# Nanobody mutations against a Pseudocercospora YCII-related domain-containing protein

Target, the YCII-related domain-containing protein from Pseudocercospora: MSESNTWLVQVTANPEKYDVIRTHGKAHLEYNKSLVDSGILILGGPTLVRQPDPNAGKGLEVAGYFAVLRVETEHQARKAISENPFSQHGLWDYESAFVAPFRCTMSSGGN

Starting nanobody, numbered sequentially along the chain: QVQLQESGGGLVQAGGSLRLSCAASRSLNTFLAINWYRQPPGMQRELVATIYARGTTKYADSVKGRFTISRDRARNTVYLQMNSLKPEDTGVYYCNAFQADFGSGDFDDYWGQGTQVTVSS

The two are predicted to dock like this:
């Protein structure tokens, strides 16, 4: 029985396009939720300029995005990131995305 | 709540310099971008300069080479150094900070009260 294909995806943010977060941030979250609900998005979130200061507030200094996707092909992985609202509006540099086949062989177990 | 307080405005002759300050009530590490806007008399507010979390800066064409935005994270303060001032730089200057909270889905702008800059000929 074959295992499902998974892909590691990493994109950087275009620093001149951070206004896209103001206008499309909720759509971005909804898109990612739809991918979680469909079993495509296993793990994802923004990559950061620095670790947050717990006393600074809840804002994140976004530098890009990281995800693990369950899709059959690299083309499908690239399509999933390209269709993100942040990619559609120029915040994610999806054309330069790092995309690689991936297998999770270790993770911490929670109780 | 985040509070922003501008200072350093005033009356200056053309060709002079001013340095504006924007003091934040919390660490600047929560903001993805910090901006200076200005509103000339009878006109719409316009973006003047931006400093992003990564340190990249952006300027309106009308101020390039004359204005410099900078940030002091230790003092929670952002500056706008304004050199070679012209009468058309006259207006109320506003500090704005953008916070992106991906946990709650809140993407908020915080605004200062503004500081008046008047450049006489």
């Amino acid at each position: 029985m074959s295992e499902s294909n998974t892909w590691l995806v990493q994109v950087t943010a275009n620093p001149e396009k951070y206004d896209v977060i103001r206008t499309h941030g909720k759509a971005h979250l909804e898109y990612n939720k739809s991918l979680v609900d469909s079993g495509i998005l296993i793990l994802g979130g923004p990559t950061l300029v620095r670790q947050p200061d717990p006393n600074a507030g809840k804002g994140l200094e976004v530098a890009g995005y990281f995800a693990v996707l369950r899709v059959e092909t690299e083309h499908q992985a690239r399509k999933a990131i390209s269709e993100n609202p942040f990619s559609q509006h120029g915040l994610w540099d999806y054309e330069s995305a790092f995309v690689a086949p991936f297998r999770c062989t270790m993770s911490s177990g929670g109780n | 709540q985040v509070q922003l307080q501008e200072s350093g405005g005033g009356l200056v002759q053309a060709g002079g310099s001013l340095r504006l300050s924007c003091a934040a009530s919390r660490s600047l590490n929560t903001f993805l971008a910090i901006n200076w806007y200005r509103q000339p008399p009878g006109m719409q507010r316009e973006l003047v300069a931006t400093i992003y979390a990564r340190g990249t800066t952006k300027y309106a064409d009308s101020v390039k080479g004359r204005f410099t935005i900078s940030r002091d994270r230790a003092r929670n303060t952002v500056y706008l150094q304004m050199n070679s001032l012209k009468p058309e730089d006259t207006g109320v200057y506003y500090c704005n900070a953008f916070q992106a909270d991906f946990g709650s889905g809140d993407f908020d702008d915080y605004w200062g009260q503004g500081t008046q800059v008047t450049v006489s000929s």

All structures and effects on binding are computed predictions, and none has been measured.

## D101N

The first candidate carries D101N in the binder's CDR3, which is predicted to hurt binding. Both side chains rest against target K58. No salt bridge is seen with the aspartate, but its negative charge may still suit the neighboring lysine better than a neutral amide does.

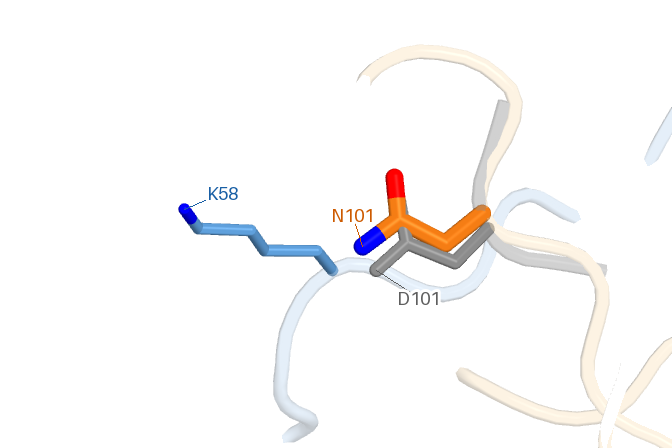
D101N beside target K58, with the old side chain in gray, the new one in orange and the target in blue. Only one of the repeated predictions is pictured each time, with dashes for its possible hydrogen bonds; the description keeps to bonds found in a majority of the models.

## T30I

Should the binder carry T30I in CDR1, its affinity is expected to fall. T30 touches target A56 and hydrogen-bonds to the backbone of G59. Isoleucine contacts A56, G57 and G59 but has no hydroxyl, and the added packing apparently does not make up for the lost bond. Contact with target Y18 also passes from binder L32 to R54.

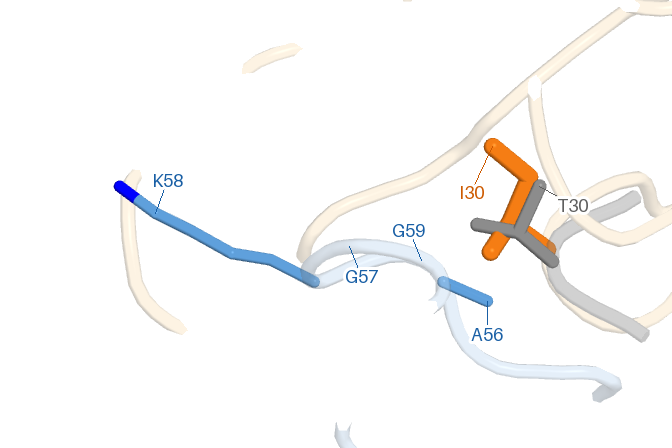
T30I with target A56, G57, K58 and G59.

## A53K

Versus the running best, the CDR2 candidate A53K is predicted to be a far weaker binder. A53 lies against target E61. Lysine might seem a natural partner for that glutamate, yet the complex can no longer be modelled reliably. The site may lack room for a long side chain, and binder R73 already pairs with E61.

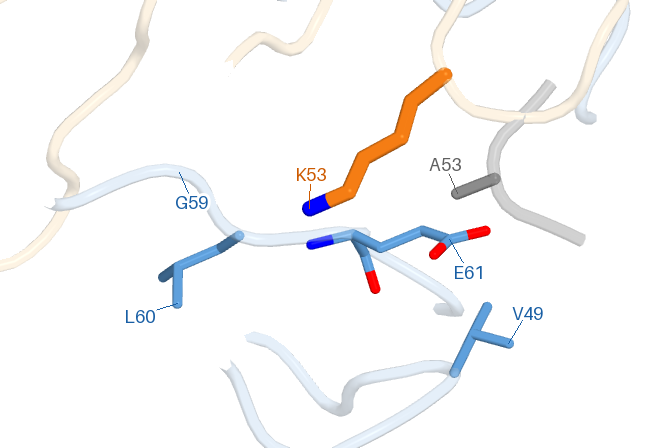
A53K with target V49, G59, L60 and E61.

## N29E

The CDR1 mutation N29E hurts predicted binding. N29 leans on target R50, whereas glutamate holds no steady contact despite its complementary charge. Binder N96 gains a hydrogen bond to target R22, but T30 and A100 lose theirs to the target backbone at G59 and L60. Repulsion from the nearby target D53 could be unsettling the loop.

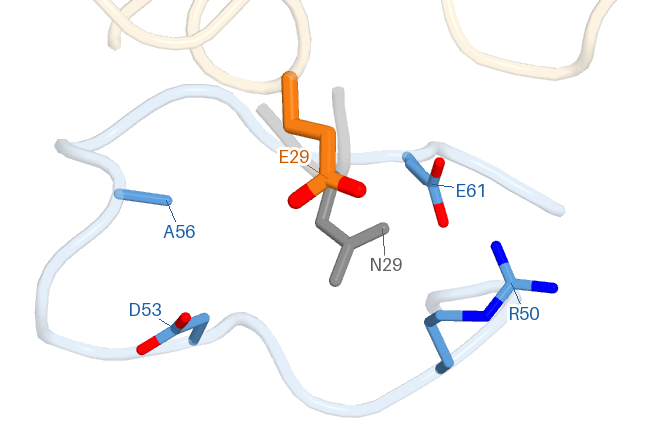
N29E with target R50, D53, A56 and E61.

## S27F

With S27F in CDR1, affinity is expected to drop. Serine touches target A56, and phenylalanine extends that contact to D53, while binder F102 picks up target L29. The extra contact brings no benefit, perhaps because a bulky ring is a poor neighbor for an acidic loop residue.

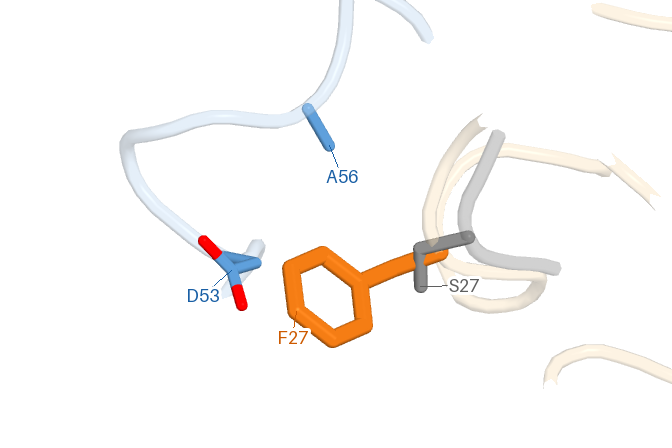
S27F with target D53 and A56.

## F102K

The CDR3 candidate F102K probably binds more weakly than the running best. F102 nestles among target I21, H28, V62 and F86, a largely hydrophobic pocket. With lysine there is no dependable model of the complex, consistent with the cost of putting a charge in nonpolar surroundings.

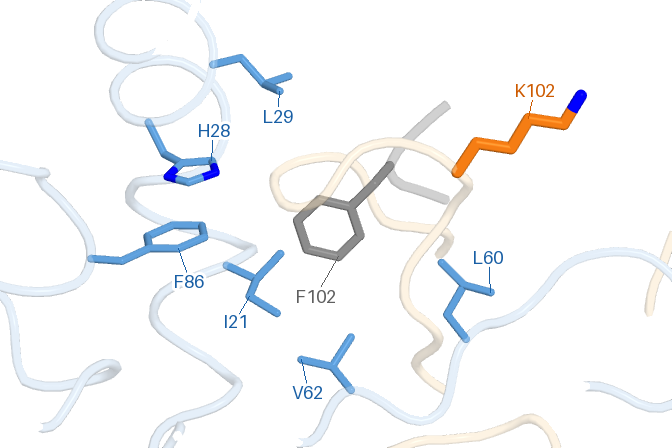
F102K with target I21, H28, L29, L60, V62 and F86.

## S27R

Evaluation of S27R predicts that it hurts binding. Arginine keeps the serine's contact with target A56 and adds a salt bridge to D53, but binder T30 loses its hydrogen bond to the G59 backbone. Together with S27F, this suggests that large side chains fit poorly at this CDR1 position, even when they make an attractive contact.

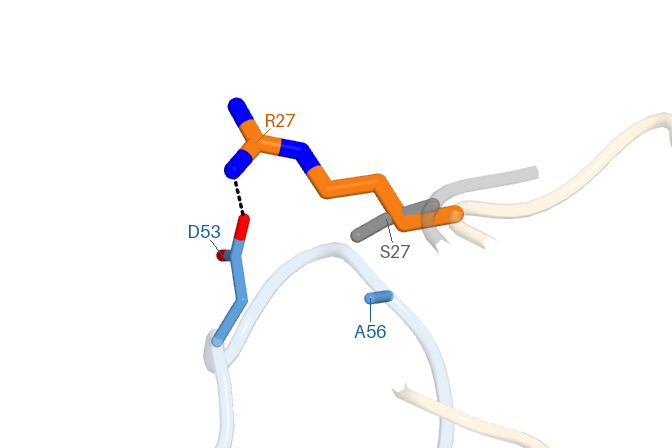
S27R with target D53 and A56.

## F98I

Should CDR3 carry F98I, affinity is predicted to rise. Phenylalanine lies against target I21 and R22, while the smaller isoleucine only grazes Y18.

The interface shifts elsewhere: binder S27 and N29 gain hydrogen bonds to target D53, and T30 settles against G59. In exchange, S27 leaves target A56, R54 leaves V49 and F102 leaves H28. Removing the ring may let the binder seat itself in a way that better suits CDR1. F98I is carried forward into the running best.

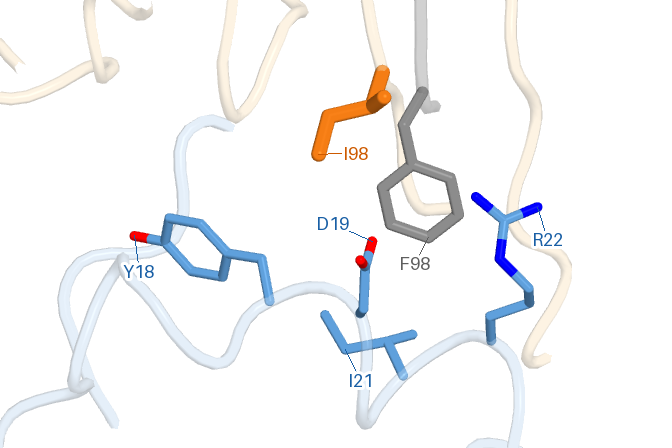
F98I with target Y18, D19, I21 and R22.

## G103D

Versus the updated running best, the CDR3 candidate G103D is probably the stronger binder. Glycine and aspartate both make only marginal contact with target L29, so the contacts do not explain the gain. Replacing a flexible glycine could help hold the loop beside F102 in shape. G103D joins F98I in the running best.

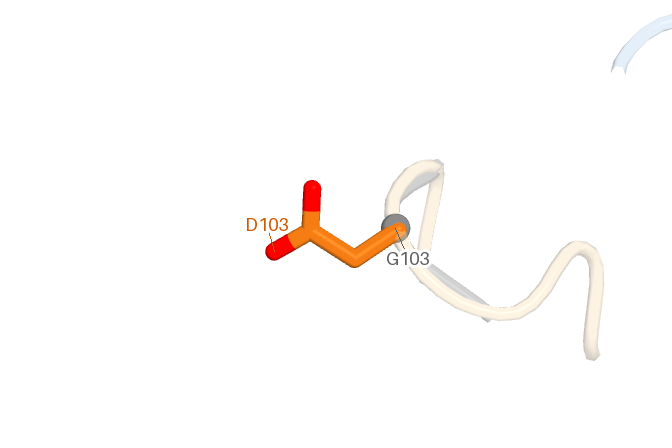
G103D, with no target residue close enough to be drawn.

## T30Y

The CDR1 mutation T30Y is predicted to hurt binding severely. In the running best, T30 fits against target A56 and G59 and hydrogen-bonds to the backbone of both. Tyrosine leaves the binder's placement uncertain. It also has a hydroxyl, but at the end of a ring that is probably too large for this close approach.

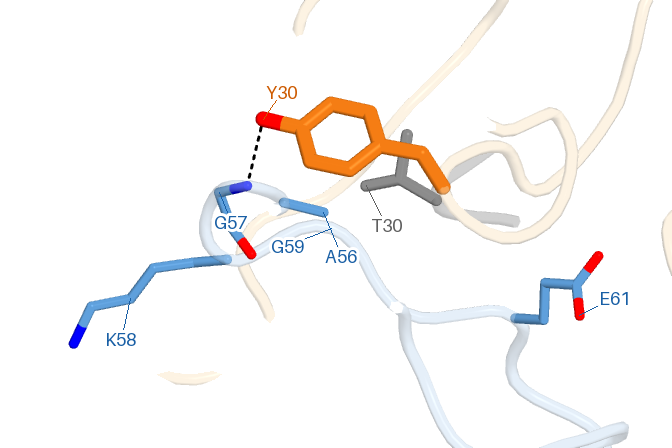
T30Y with target A56, G57, K58, G59 and E61.

## R54N

With R54N in CDR2, affinity is expected to rise. Arginine at this stage hydrogen-bonds to the backbone of target A13, whereas asparagine only brushes P15 and V49. The contacts offer no clear reason for the improvement, though accommodating a long, charged side chain may cost more than its bond returns. R54N is kept alongside F98I and G103D.

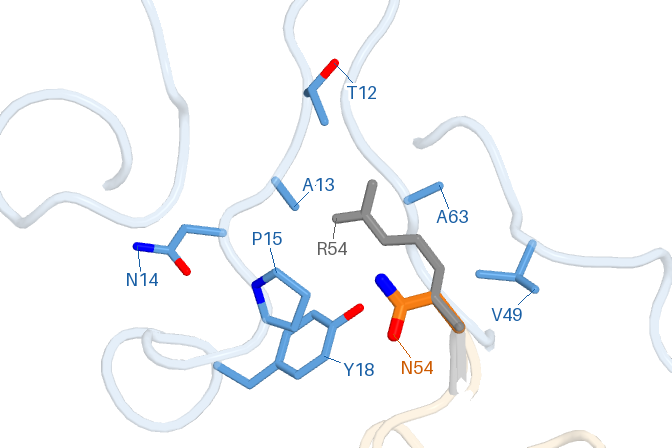
R54N with target residues including A13, P15, Y18 and V49.

## D109P

Against the running best, the CDR3 candidate D109P is predicted to bind far more weakly. D109 forms a salt bridge with target R22, which proline can touch but cannot pair with. Across the interface, binder S27 and N29 lose their hydrogen bonds to target D53, and framework R71 comes close to the like-charged target R50.

New contacts from binder T30 to target G57 and from L32 to I21 do not compensate. Both the missing charge and proline's rigid backbone may contribute.

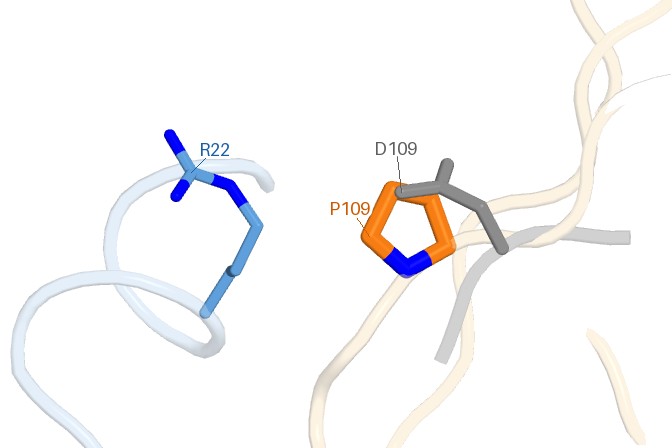
D109P with target R22.

## G105P

G105P, also in CDR3, hurts binding in the prediction. Glycine skims target I21, G25, K26 and L29, and proline retains only faint contact with K26 and L29. The larger changes are in CDR1, where T30 loses its bonds to the target backbone at A56 and G59, and N29 no longer presses against D53. A stiffened CDR3 may tilt the whole binder.

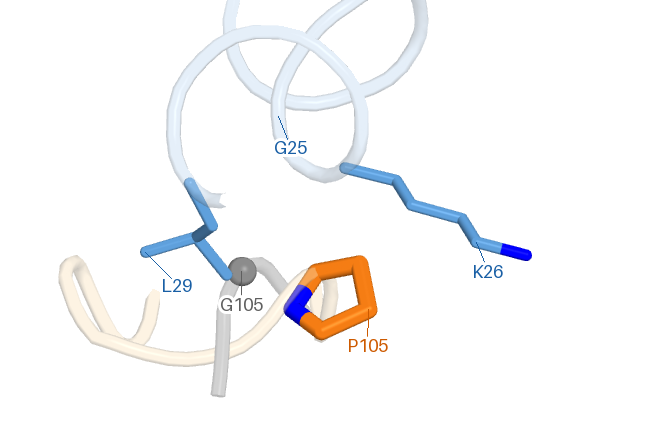
G105P with target G25, K26 and L29.

## T30L

Should CDR1 carry T30L, affinity is predicted to fall sharply. Leucine touches target A56, G57 and G59 but cannot reproduce threonine's hydrogen bonds to their loop. Binder S27 and N29 also lose their bonds to target D53. A larger, nonpolar residue here seems to disturb the neighboring CDR1 contacts as well as its own.

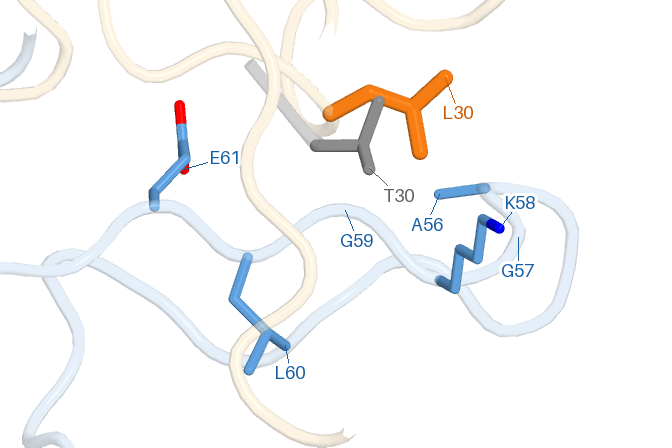
T30L with the target loop from A56 to E61.

## I98V

Versus the running best, the CDR3 candidate I98V is probably an equally good binder. Valine makes firmer contact with target Y18 than isoleucine does. Binder A33 and F107 also reach Y18, and N35 hydrogen-bonds to it, while L32 loses target E61, F102 loses H28 and F107 loses D19. These changes appear to balance, so either branched aliphatic residue serves. The running best keeps I98.

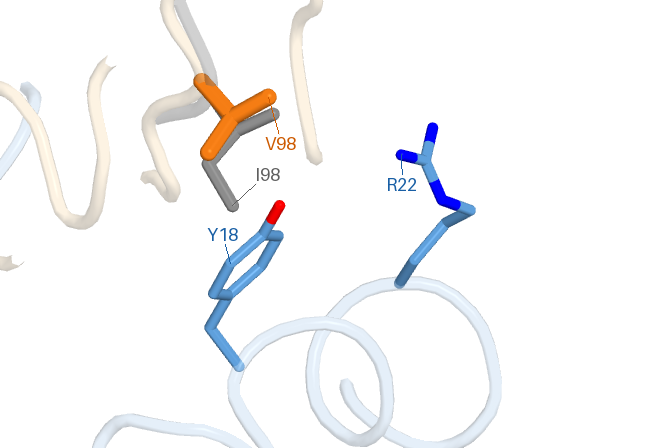
I98V with target Y18 and R22.

## F102N

The CDR3 mutation F102N is predicted to hurt binding greatly. F102 now occupies a pocket lined by target I21, H28, P46, V62, F86 and W92. Asparagine abandons it, touching L60 and hydrogen-bonding to the K58 backbone instead. Binder N29, T30 and L32 lose packing contacts too, although F107 gains target Y18. As with lysine, a polar side chain seems unable to replace the buried hydrophobic surface.

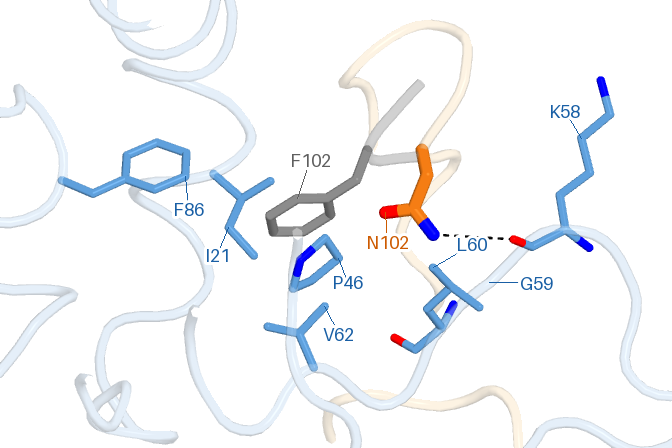
F102N with target residues including I21, K58, L60, V62 and F86.

## T30I with F98I, G103D and R54N present

When T30I is introduced into the current running best, affinity is again expected to fall. Isoleucine preserves the contacts with target A56 and G59 but loses the hydrogen bonds to their backbone. Because it shares threonine's branched shape and nothing else in the interface changes, the result points to the value of the hydroxyl.

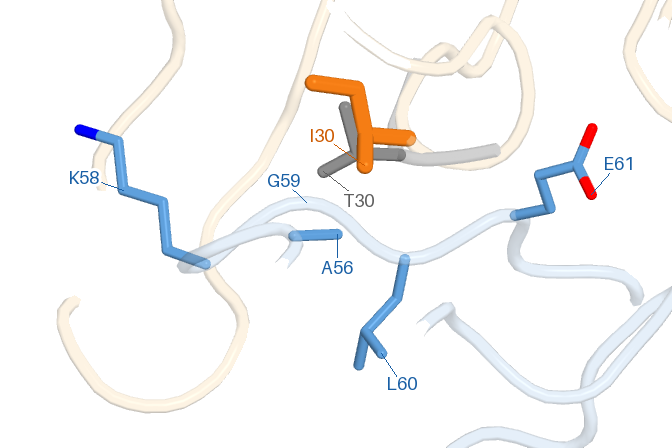
T30I with target A56, K58, G59, L60 and E61.

## N54G

The CDR2 candidate N54G probably binds about as well as the running best. Asparagine lightly touches target P15 and V49, and glycine just reaches V49. Since the side chain appears dispensable, the earlier gain from R54N likely comes from removing arginine. N54 stays.

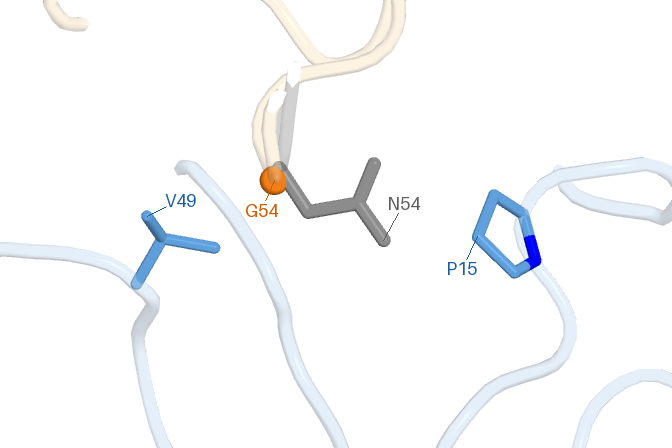
N54G with target P15 and V49.

## F102L

In the prediction, F102L neither helps nor hurts binding appreciably. Leucine keeps the CDR3 contacts with target I21, P46 and V62 while giving up H28, F86 and W92. Set beside lysine and asparagine, this suggests that the pocket needs a sizeable hydrophobic residue but not necessarily an aromatic one. The running best retains F102.

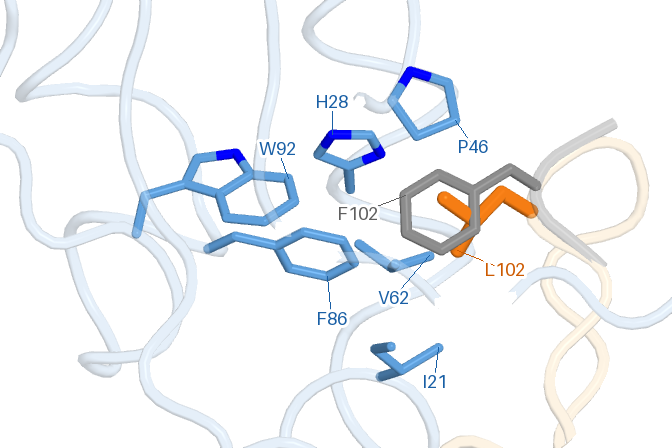
F102L with target I21, H28, P46, V62, F86 and W92.

## The final design

The best design overall combines R54N, F98I and G103D. It is predicted to bind far better than the starting nanobody, and its interface is modelled with confidence.

Final sequence: QVQLQESGGGLVQAGGSLRLSCAASRSLNTFLAINWYRQPPGMQRELVATIYANGTTKYADSVKGRFTISRDRARNTVYLQMNSLKPEDTGVYYCNAIQADFDSGDFDDYWGQGTQVTVSS

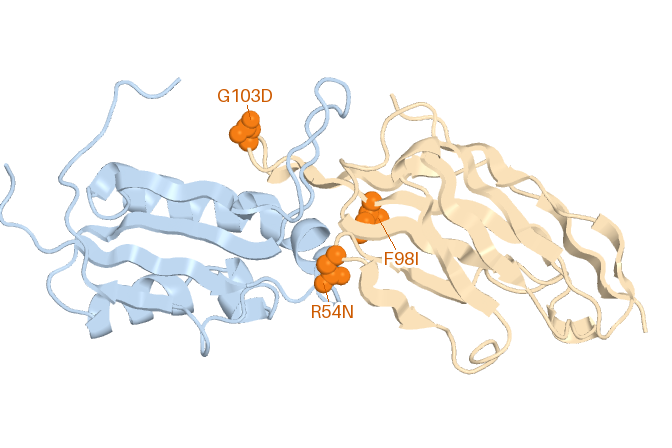
The final complex, with the target in pale blue, the binder in pale orange and the side chains that differ from the start as orange spheres.

## What the predictions favor

In CDR3, the predictions favor phenylalanine or leucine at binder position 102, in the pocket around target I21, P46 and V62. Aspartate suits position 109, opposite target R22, and position 101, beside K58. It is also preferred to glycine at 103, for reasons the contacts leave open. Isoleucine or valine suits position 98 better than phenylalanine. In the final model, binder D106 pairs with target K26 and F107 lies against D19, I21 and R22, though neither position is varied.

In CDR1, small polar residues are favored: S27 and N29 hydrogen-bond to target D53, and T30 to the backbone of A56 and G59. In CDR2, alanine is preferred to lysine at 53, and asparagine or glycine to arginine at 54. Binder L32 and Y52 cover target Y18, and framework R73 pairs with E61, but these too are untested.

The predictions argue against lysine or asparagine in the hydrophobic pocket, bulk at 27 or 30, loss of the T30 hydroxyl, and proline at 105 or 109. They also discourage adding a charge merely because an opposite one lies nearby, as S27R, N29E and A53K all weaken predicted binding.